# Designing a nanobody against a cyanobacterial protein

The target is a putative restriction endonuclease domain-containing protein from Cyanophyceae.

Target sequence: MIIQSVLGNNLIDFDEFINWYPENSDFHYELHNGVITKMPKQRGKYSQIAGFLMTELSFEIKRLGLPYFIPKDCIIKTDDLSGYEPDVIILNRENLENEPRWERESTIILCQSIKLVIEVVSSNWSDDYALKLDVYETLGISEYWIVDYLGLGGRKFIGYPKQPTLTIYTFENGDYQPRQFRKNETIKSPTFPQLTLNTEIIFRGK

Starting nanobody, numbered sequentially along the chain: QVQLQESGGGLVQAGGSLRLSCAASGNIKGFNSMGWYRQAPGKEREFVAAITFFGVTAYADSVKGRFTISRDNAKNTVYLQMNSLKPEDTAVYYCASANLKYWGQGTQVTVSS

Folding the sequences together gives this model.
Amino acid sequence: MIIQSVLGNNLIDFDEFINWYPENSDFHYELHNGVITKMPKQRGKYSQIAGFLMTELSFEIKRLGLPYFIPKDCIIKTDDLSGYEPDVIILNRENLENEPRWERESTIILCQSIKLVIEVVSSNWSDDYALKLDVYETLGISEYWIVDYLGLGGRKFIGYPKQPTLTIYTFENGDYQPRQFRKNETIKSPTFPQLTLNTEIIFRGK
Amino acid sequence: QVQLQESGGGLVQAGGSLRLSCAASGNIKGFNSMGWYRQAPGKEREFVAAITFFGVTAYADSVKGRFTISRDNAKNTVYLQMNSLKPEDTAVYYCASANLKYWGQGTQVTVSS
């Protein structure tokens, strides 16, 4: 849902968005090219998949002793008119001292702070495959997962016939390189090369 | 492969200015977010400034208000304008991709009192 500004040419910049963002809100918001966007309330299956991934990736981080963590909430400021709140984000603790907006605003600017971003697809699938994919690639974020557990993405993104698909984009030589996983395939994550999750388990959320 | 080439370092009196340049060659998308780091003798390399492809900037507290990072995307070049230089700014300055995968060779900046 879009919350439009009162004036058509009065775009909201990121500072105004952060100052506007309600404390203790029941909803999450993003800023899309100067327009505040109210994110839909997560449905149970969507939430279950995101929560499962947070748990499994946290175990892998701990098992390997990596200096990473998964914050409860985090905004990526992508430009002066945009900021996204990913479903799952993995941050490098060692880089937070360089993040000027982390302490007070839970906001990340620099791609070196980010090890992995995960979006679980909902009815607004074009945001994940078109808008956010382009932005994350342009910022140079190392690894991006699109968890399309309902097969909602367009044919050019998930093929035909449409089916549940997990796509991992890896930033290589200036571009994202996609790798897709379906059915019961074991995913391959450059950030977690020993991870042994398959897509069937991920899509079930357990 | 991607290469980063710094230029513009040198000797300058305290209070003076220098402008560093970092030219990138190779895939333009590999240099979408760029940063400057510096290392003084006997110290750890430290963050100075970063800029994203979309122009979002971040600065270390020690340089905020004195240094300005900018970019020219047509030339694949990032700049660091350093004003009001102090002797403690003396260091080798490195250009890096923001994911810290690619580094330049460094350029010396020396600020005399």

All structures and outcomes described here come from computation and not from experiment.

## The CDR2 and CDR1 surfaces

The first candidate mutates the binder's valine 56 to tyrosine, in CDR2, where the valine rests against the target's Lys77, Asp79 and Ile109. With tyrosine in place, predicted binding falls. No reliable pose emerges, perhaps because the ring is too bulky for this site.

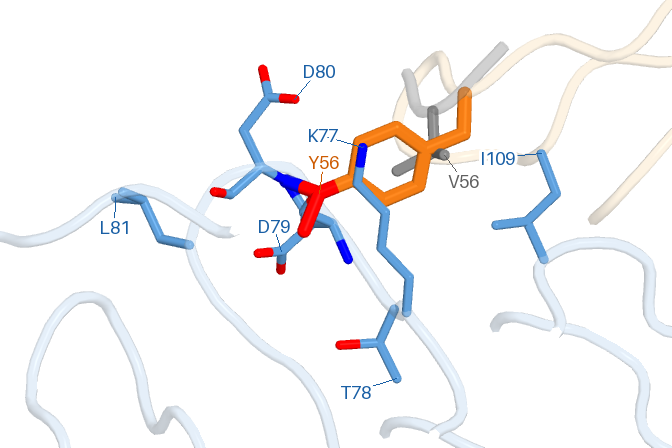
Valine 56 (gray) to tyrosine (orange), with target residues Lys77, Asp79, Ile109 and their neighbors in blue. Dashes in these pictures mark polar contacts in a single prediction; the text follows the consensus of the predictions, so the two can differ.

The next candidate changes phenylalanine 53 to leucine, replacing a CDR2 ring that lies against the target's Thr138. The mutation is predicted to be unfavorable for binding. The new contacts are uncertain, but a branched side chain may cover the threonine less well than a flat ring.

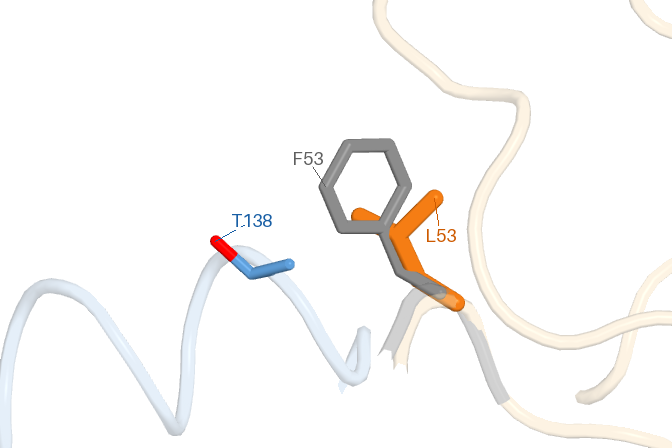
Phenylalanine 53 to leucine, beside target Thr138.

Mutating phenylalanine 53 to serine exchanges the same ring on target Thr138 for a small polar group. This leaves the binder's modelled hold looser than in the best design so far. The complex cannot be placed with confidence, and the two substitutions together suggest that the ring itself matters.

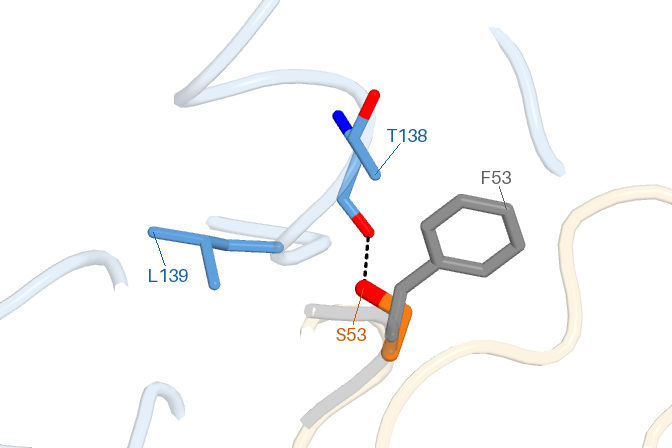
Phenylalanine 53 to serine, with target Thr138 and Leu139.

In CDR1, lysine 29 to tyrosine replaces a residue that lies along the target's Gly174 and Asp175 and forms a salt bridge with the aspartate. In the prediction, the mutation appears to compromise binding. The tyrosine's contacts are unresolved, although losing the charge pair is a plausible cause.

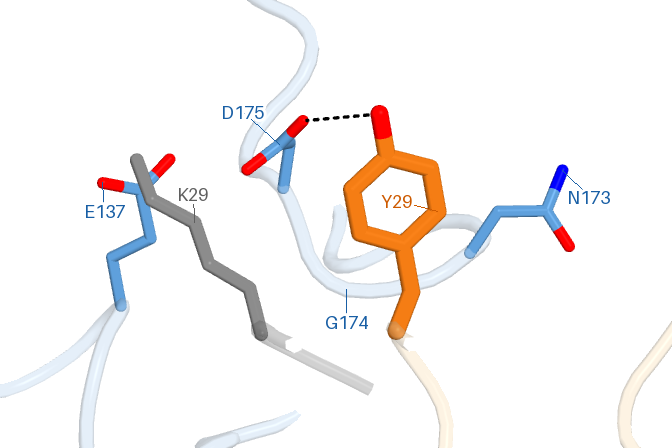
Lysine 29 to tyrosine, near target Gly174 and Asp175.

Next door, glycine 30 to arginine adds a long, charged side chain where the binder only grazes the target's Phe171 and Gly174. The change seems to do little for predicted binding, and it is not kept. Arg30 forms a salt bridge with target Asp134 and both hydrogen-bonds to and rests on Thr138. The binder's Asn32 and Tyr102 also gain contacts with target Phe171 and Asn173, respectively. The cost of ordering and desolvating an arginine may cancel these gains.

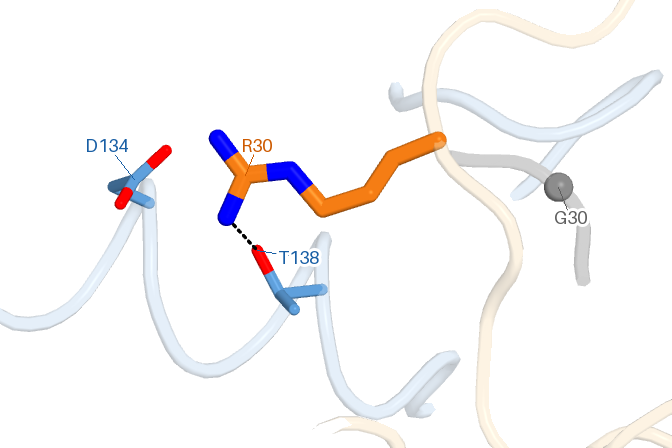
Glycine 30 to arginine, with target Asp134 and Thr138 and the old binder laid onto the new pose.

Back in CDR2, alanine 50 to leucine enlarges a residue that just brushes the target's Leu110. When leucine is introduced, the complex is expected to be weaker. There is no dependable structure to inspect, but the gap may be too narrow for leucine.

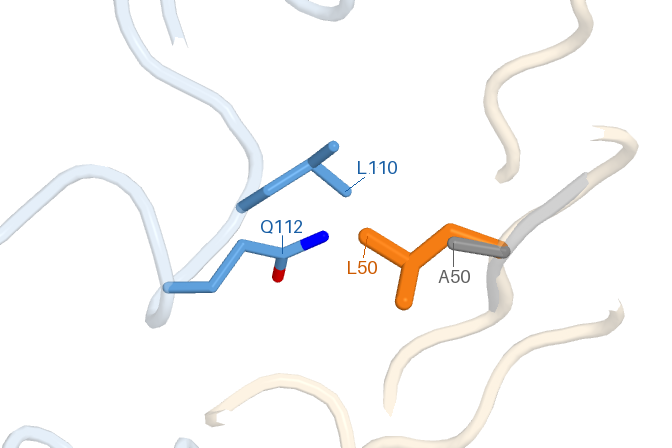
Alanine 50 to leucine, laid onto the earlier design's pose, with target Leu110 and Gln112.

## CDR3 and the CDR2 contact patch

Asparagine 99 to glycine removes a CDR3 side chain in faint contact with the target's Cys111, Gly140 and Phe171. With glycine in place, computed binding stays about level, and the mutation is set aside. Gly99 skims target Cys111 and Gln112. Elsewhere, the binder's Ala50 settles against target Leu110 while its Tyr37 loses a hydrogen bond to target Gln112, changes that may offset each other.

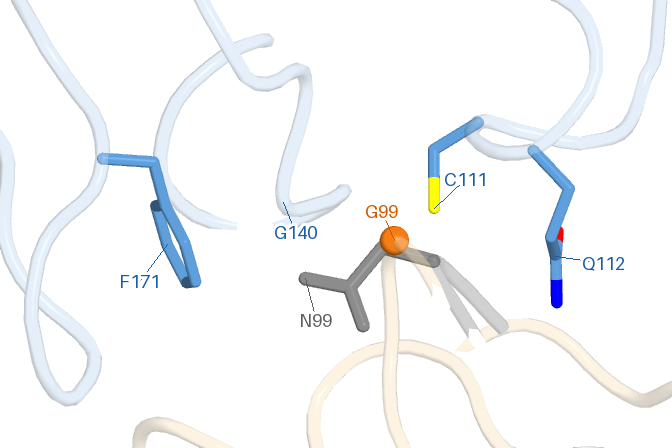
Asparagine 99 to glycine, among target Cys111, Gln112, Gly140 and Phe171.

Phenylalanine 54 to serine alters a CDR2 residue that sits against the target's Asp79, Thr138 and Leu139. The mutation is computed to be unfavorable for binding. The pose is uncertain, but serine probably cannot span the surface that the ring covers.

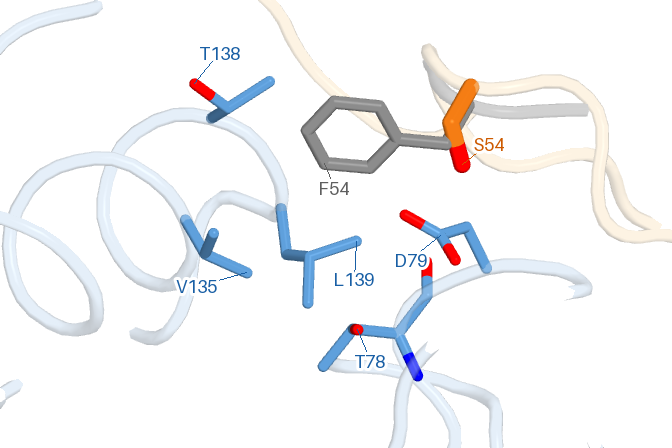
Phenylalanine 54 to serine, laid onto the earlier design's pose, with target Asp79, Thr138 and Leu139.

Phenylalanine 54 to arginine puts a positive charge where the ring meets that same target patch, including the acidic Asp79. The binder's predicted hold is looser than in the best design so far. No trustworthy pose shows a salt bridge, and length and charge seem a poor substitute for a broad hydrophobic face.

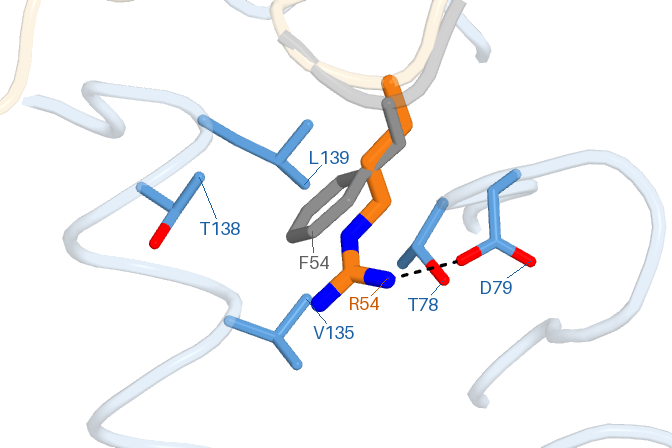
Phenylalanine 54 to arginine, with target Asp79, Thr138 and Leu139.

In CDR3, leucine 100 to serine changes a residue with no lasting target contact. The mutation appears neutral in the prediction and is not carried forward. Serine likewise finds no steady partner, which may explain the tolerance. The binder's Lys29 stops packing against target Asp175 and its Tyr37 loses the bond to target Gln112, at no evident cost.

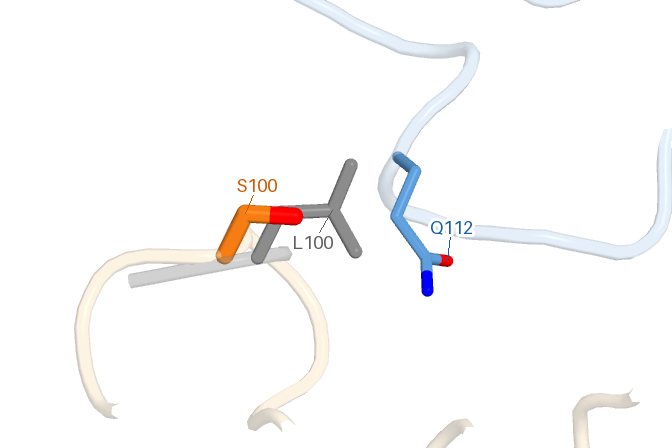
Leucine 100 to serine, shown with target Gln112.

Alanine 58 to leucine extends a CDR2 methyl group that nestles against the target's Pro100 and Leu110. The change seems to hurt predicted binding. The model settles on no clear arrangement, possibly because alanine already fills the available space.

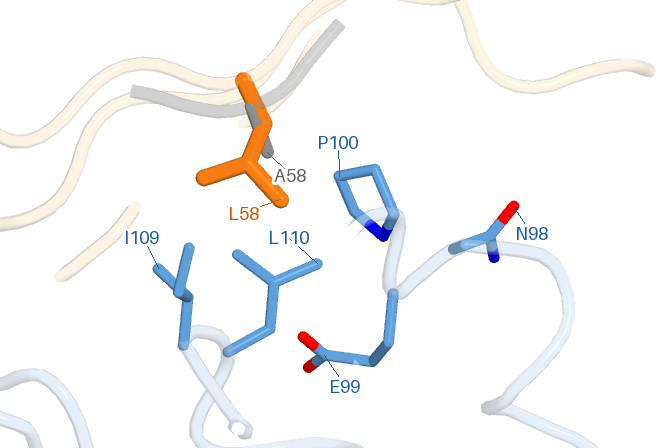
Alanine 58 to leucine, near target Pro100 and Leu110.

Phenylalanine 54 to threonine places a short, branched side chain where the ring covers target Asp79, Thr138 and Leu139. When threonine is introduced, the modelled complex is weaker. Its contacts cannot be assigned, but serine, arginine and threonine all point to a need for a large nonpolar surface here.

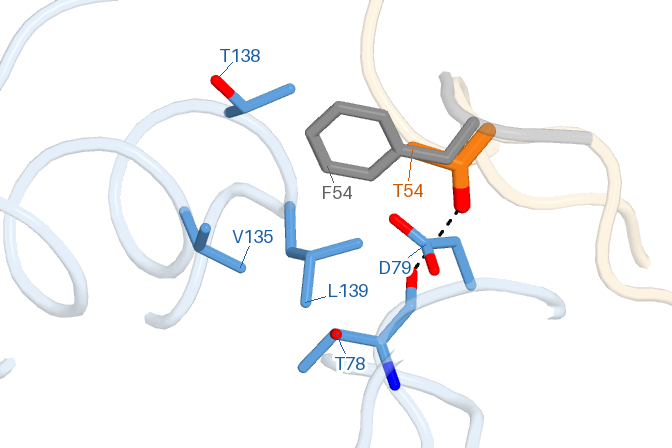
Phenylalanine 54 to threonine, with target Asp79, Thr138 and Leu139.

Alanine 98 to glycine trims a CDR3 residue that lightly touches the target's Cys111 and Gln112. With glycine in place, predicted binding rises, and this candidate becomes the best design so far. The backbone of Gly98 now hydrogen-bonds to the backbone of target Gln112. Removing the methyl group may give the main chain the room or flexibility to make this bond.

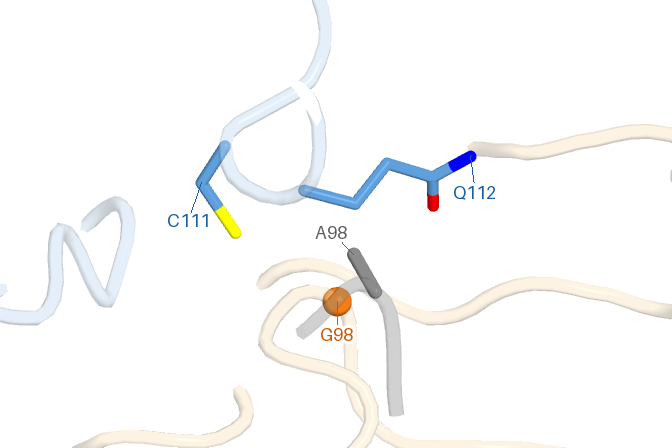
Alanine 98 to glycine, beside target Cys111 and Gln112.

With Gly98 carried forward, alanine 58 to tyrosine replaces the methyl group against target Pro100 and Leu110 with a phenolic side chain. The mutation is predicted to be strongly unfavorable for binding. No credible pose results, and crowding is the likely reason, as with leucine.

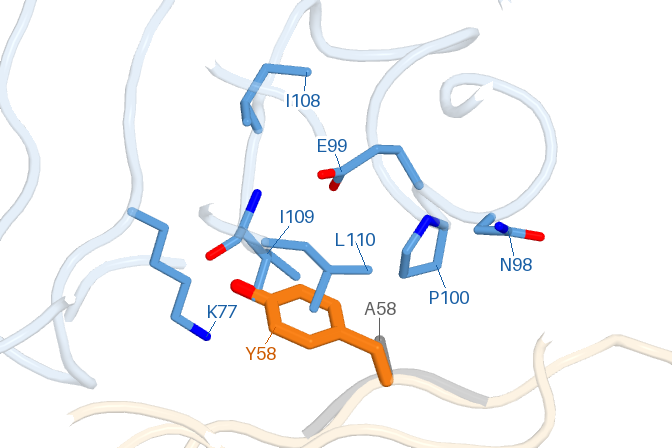
Alanine 58 to tyrosine, laid onto the earlier design's pose, with target Pro100 and Leu110.

## The target's Asn173 loop and Lys77 strand

Asparagine 27 to isoleucine changes a CDR1 residue that hydrogen-bonds to the target's Asp175 and Asn173 backbone and leans on Gly174. The mutation leaves the computed hold looser than in the best design so far. Ile27 makes no persistent target contact, probably because a hydrocarbon cannot replace the amide's hydrogen bonds.

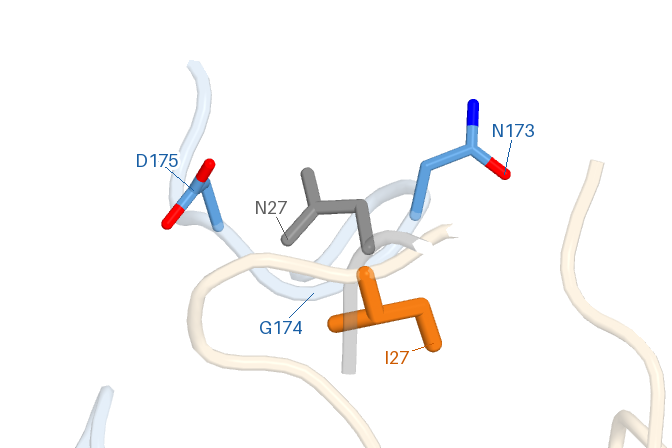
Asparagine 27 to isoleucine, with target Asn173, Gly174 and Asp175.

Valine 56 to asparagine puts an amide where the binder now rests on target Asp79 and Ile109. In the prediction, this appears to boost binding greatly, so Asn56 joins Gly98 in the best design so far. Asn56 hydrogen-bonds to target Lys77 and the backbone of Thr78 while lying against Lys77 and Ile109. The binder's Phe54 gains contact with target Thr78, and its Phe47 loses contact with target Leu110. A compact amide probably satisfies polar groups on this strand that valine cannot, without the bulk of tyrosine.

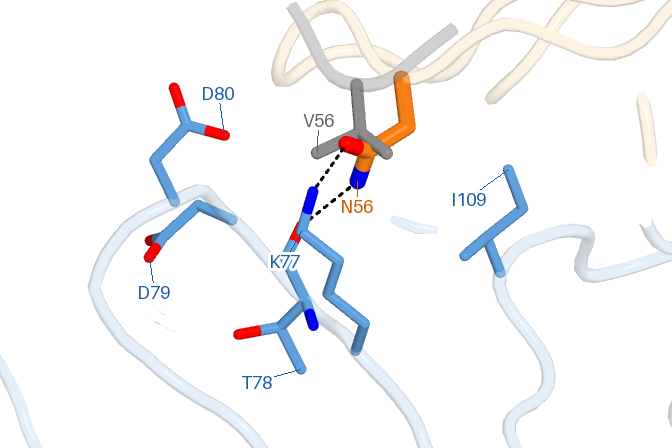
Valine 56 to asparagine, with target Lys77, Thr78 and Ile109.

Asparagine 27 to valine replaces the amide that, in this design, touches target Asn173 and hydrogen-bonds to its backbone and to Asp175. The change seems to hurt modelled binding. Val27 scarcely reaches Asn173, and as with isoleucine, the missing hydrogen bonds are the likely cause.

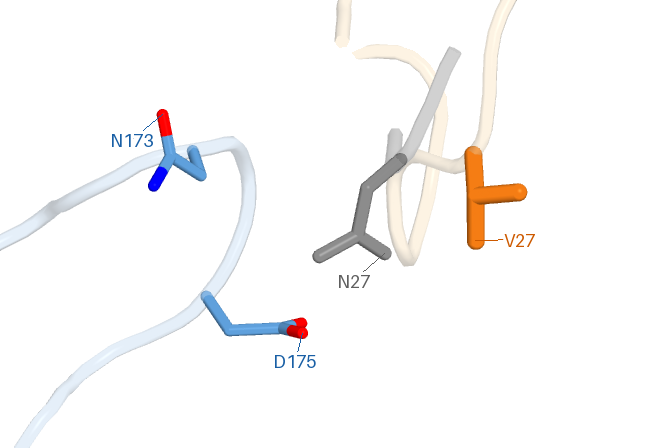
Asparagine 27 to valine, near target Asn173 and Asp175.

Glycine 30 to leucine adds a hydrophobic side chain at a position that now only grazes target Thr138. When leucine is introduced, the complex is predicted to be tighter, and the mutation is kept. Leu30 lies against target Asn173 and Gly174, and the binder's Lys29 also gains contact with Gly174. Leucine may add packing on this loop without the desolvation cost of arginine, although the two were tried in different backgrounds.

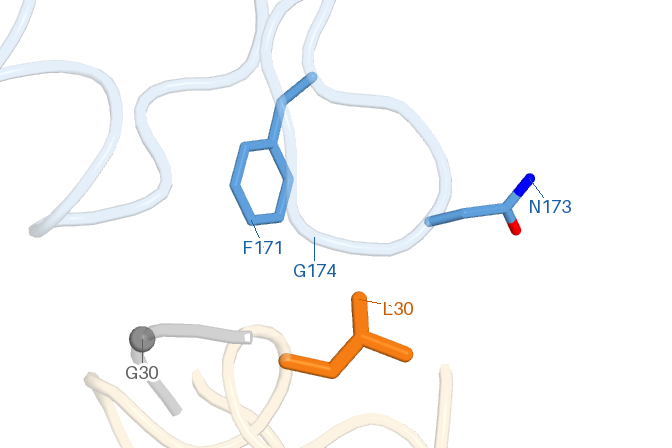
Glycine 30 to leucine, with target Phe171, Asn173 and Gly174 and the old binder laid onto the new pose.

## The whole interface

The best design overall combines alanine 98 to glycine, valine 56 to asparagine and glycine 30 to leucine. Its interface is confidently modelled, and its predicted binding is far better than that of the starting nanobody.

Final sequence: QVQLQESGGGLVQAGGSLRLSCAASGNIKLFNSMGWYRQAPGKEREFVAAITFFGNTAYADSVKGRFTISRDNAKNTVYLQMNSLKPEDTAVYYCASGNLKYWGQGTQVTVSS

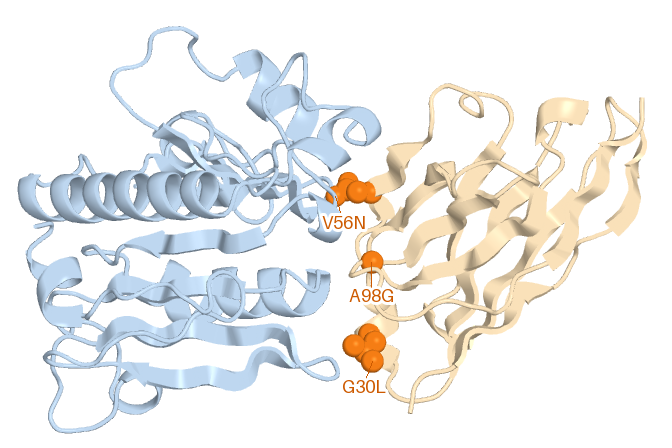
The final complex, with the target pale blue, the binder pale orange and the side chains that differ from the start as orange spheres.

In CDR2, the predictions favor aromatic rings at binder positions 53 and 54, which together cover target Thr138 and Leu139, and a compact hydrogen-bonding residue at 56 facing target Lys77 and Thr78. In CDR1, they favor an amide at 27, a positive charge at 29 and leucine at 30, arranged around the target's Asn173 to Asp175. Glycine is preferred at 98, although its backbone bond is not among the final model's contacts. The binder's Asn32 and Ser33 bond to the backbone of target Thr138 and Leu139, and its framework Tyr37 and Phe47 meet target Gln112 and Asn98, but no candidate tests these positions directly.

The predictions argue against enlarging the alanines at 50 and 58, placing tyrosine at 29 or 56, removing either CDR2 ring, or making position 27 hydrophobic.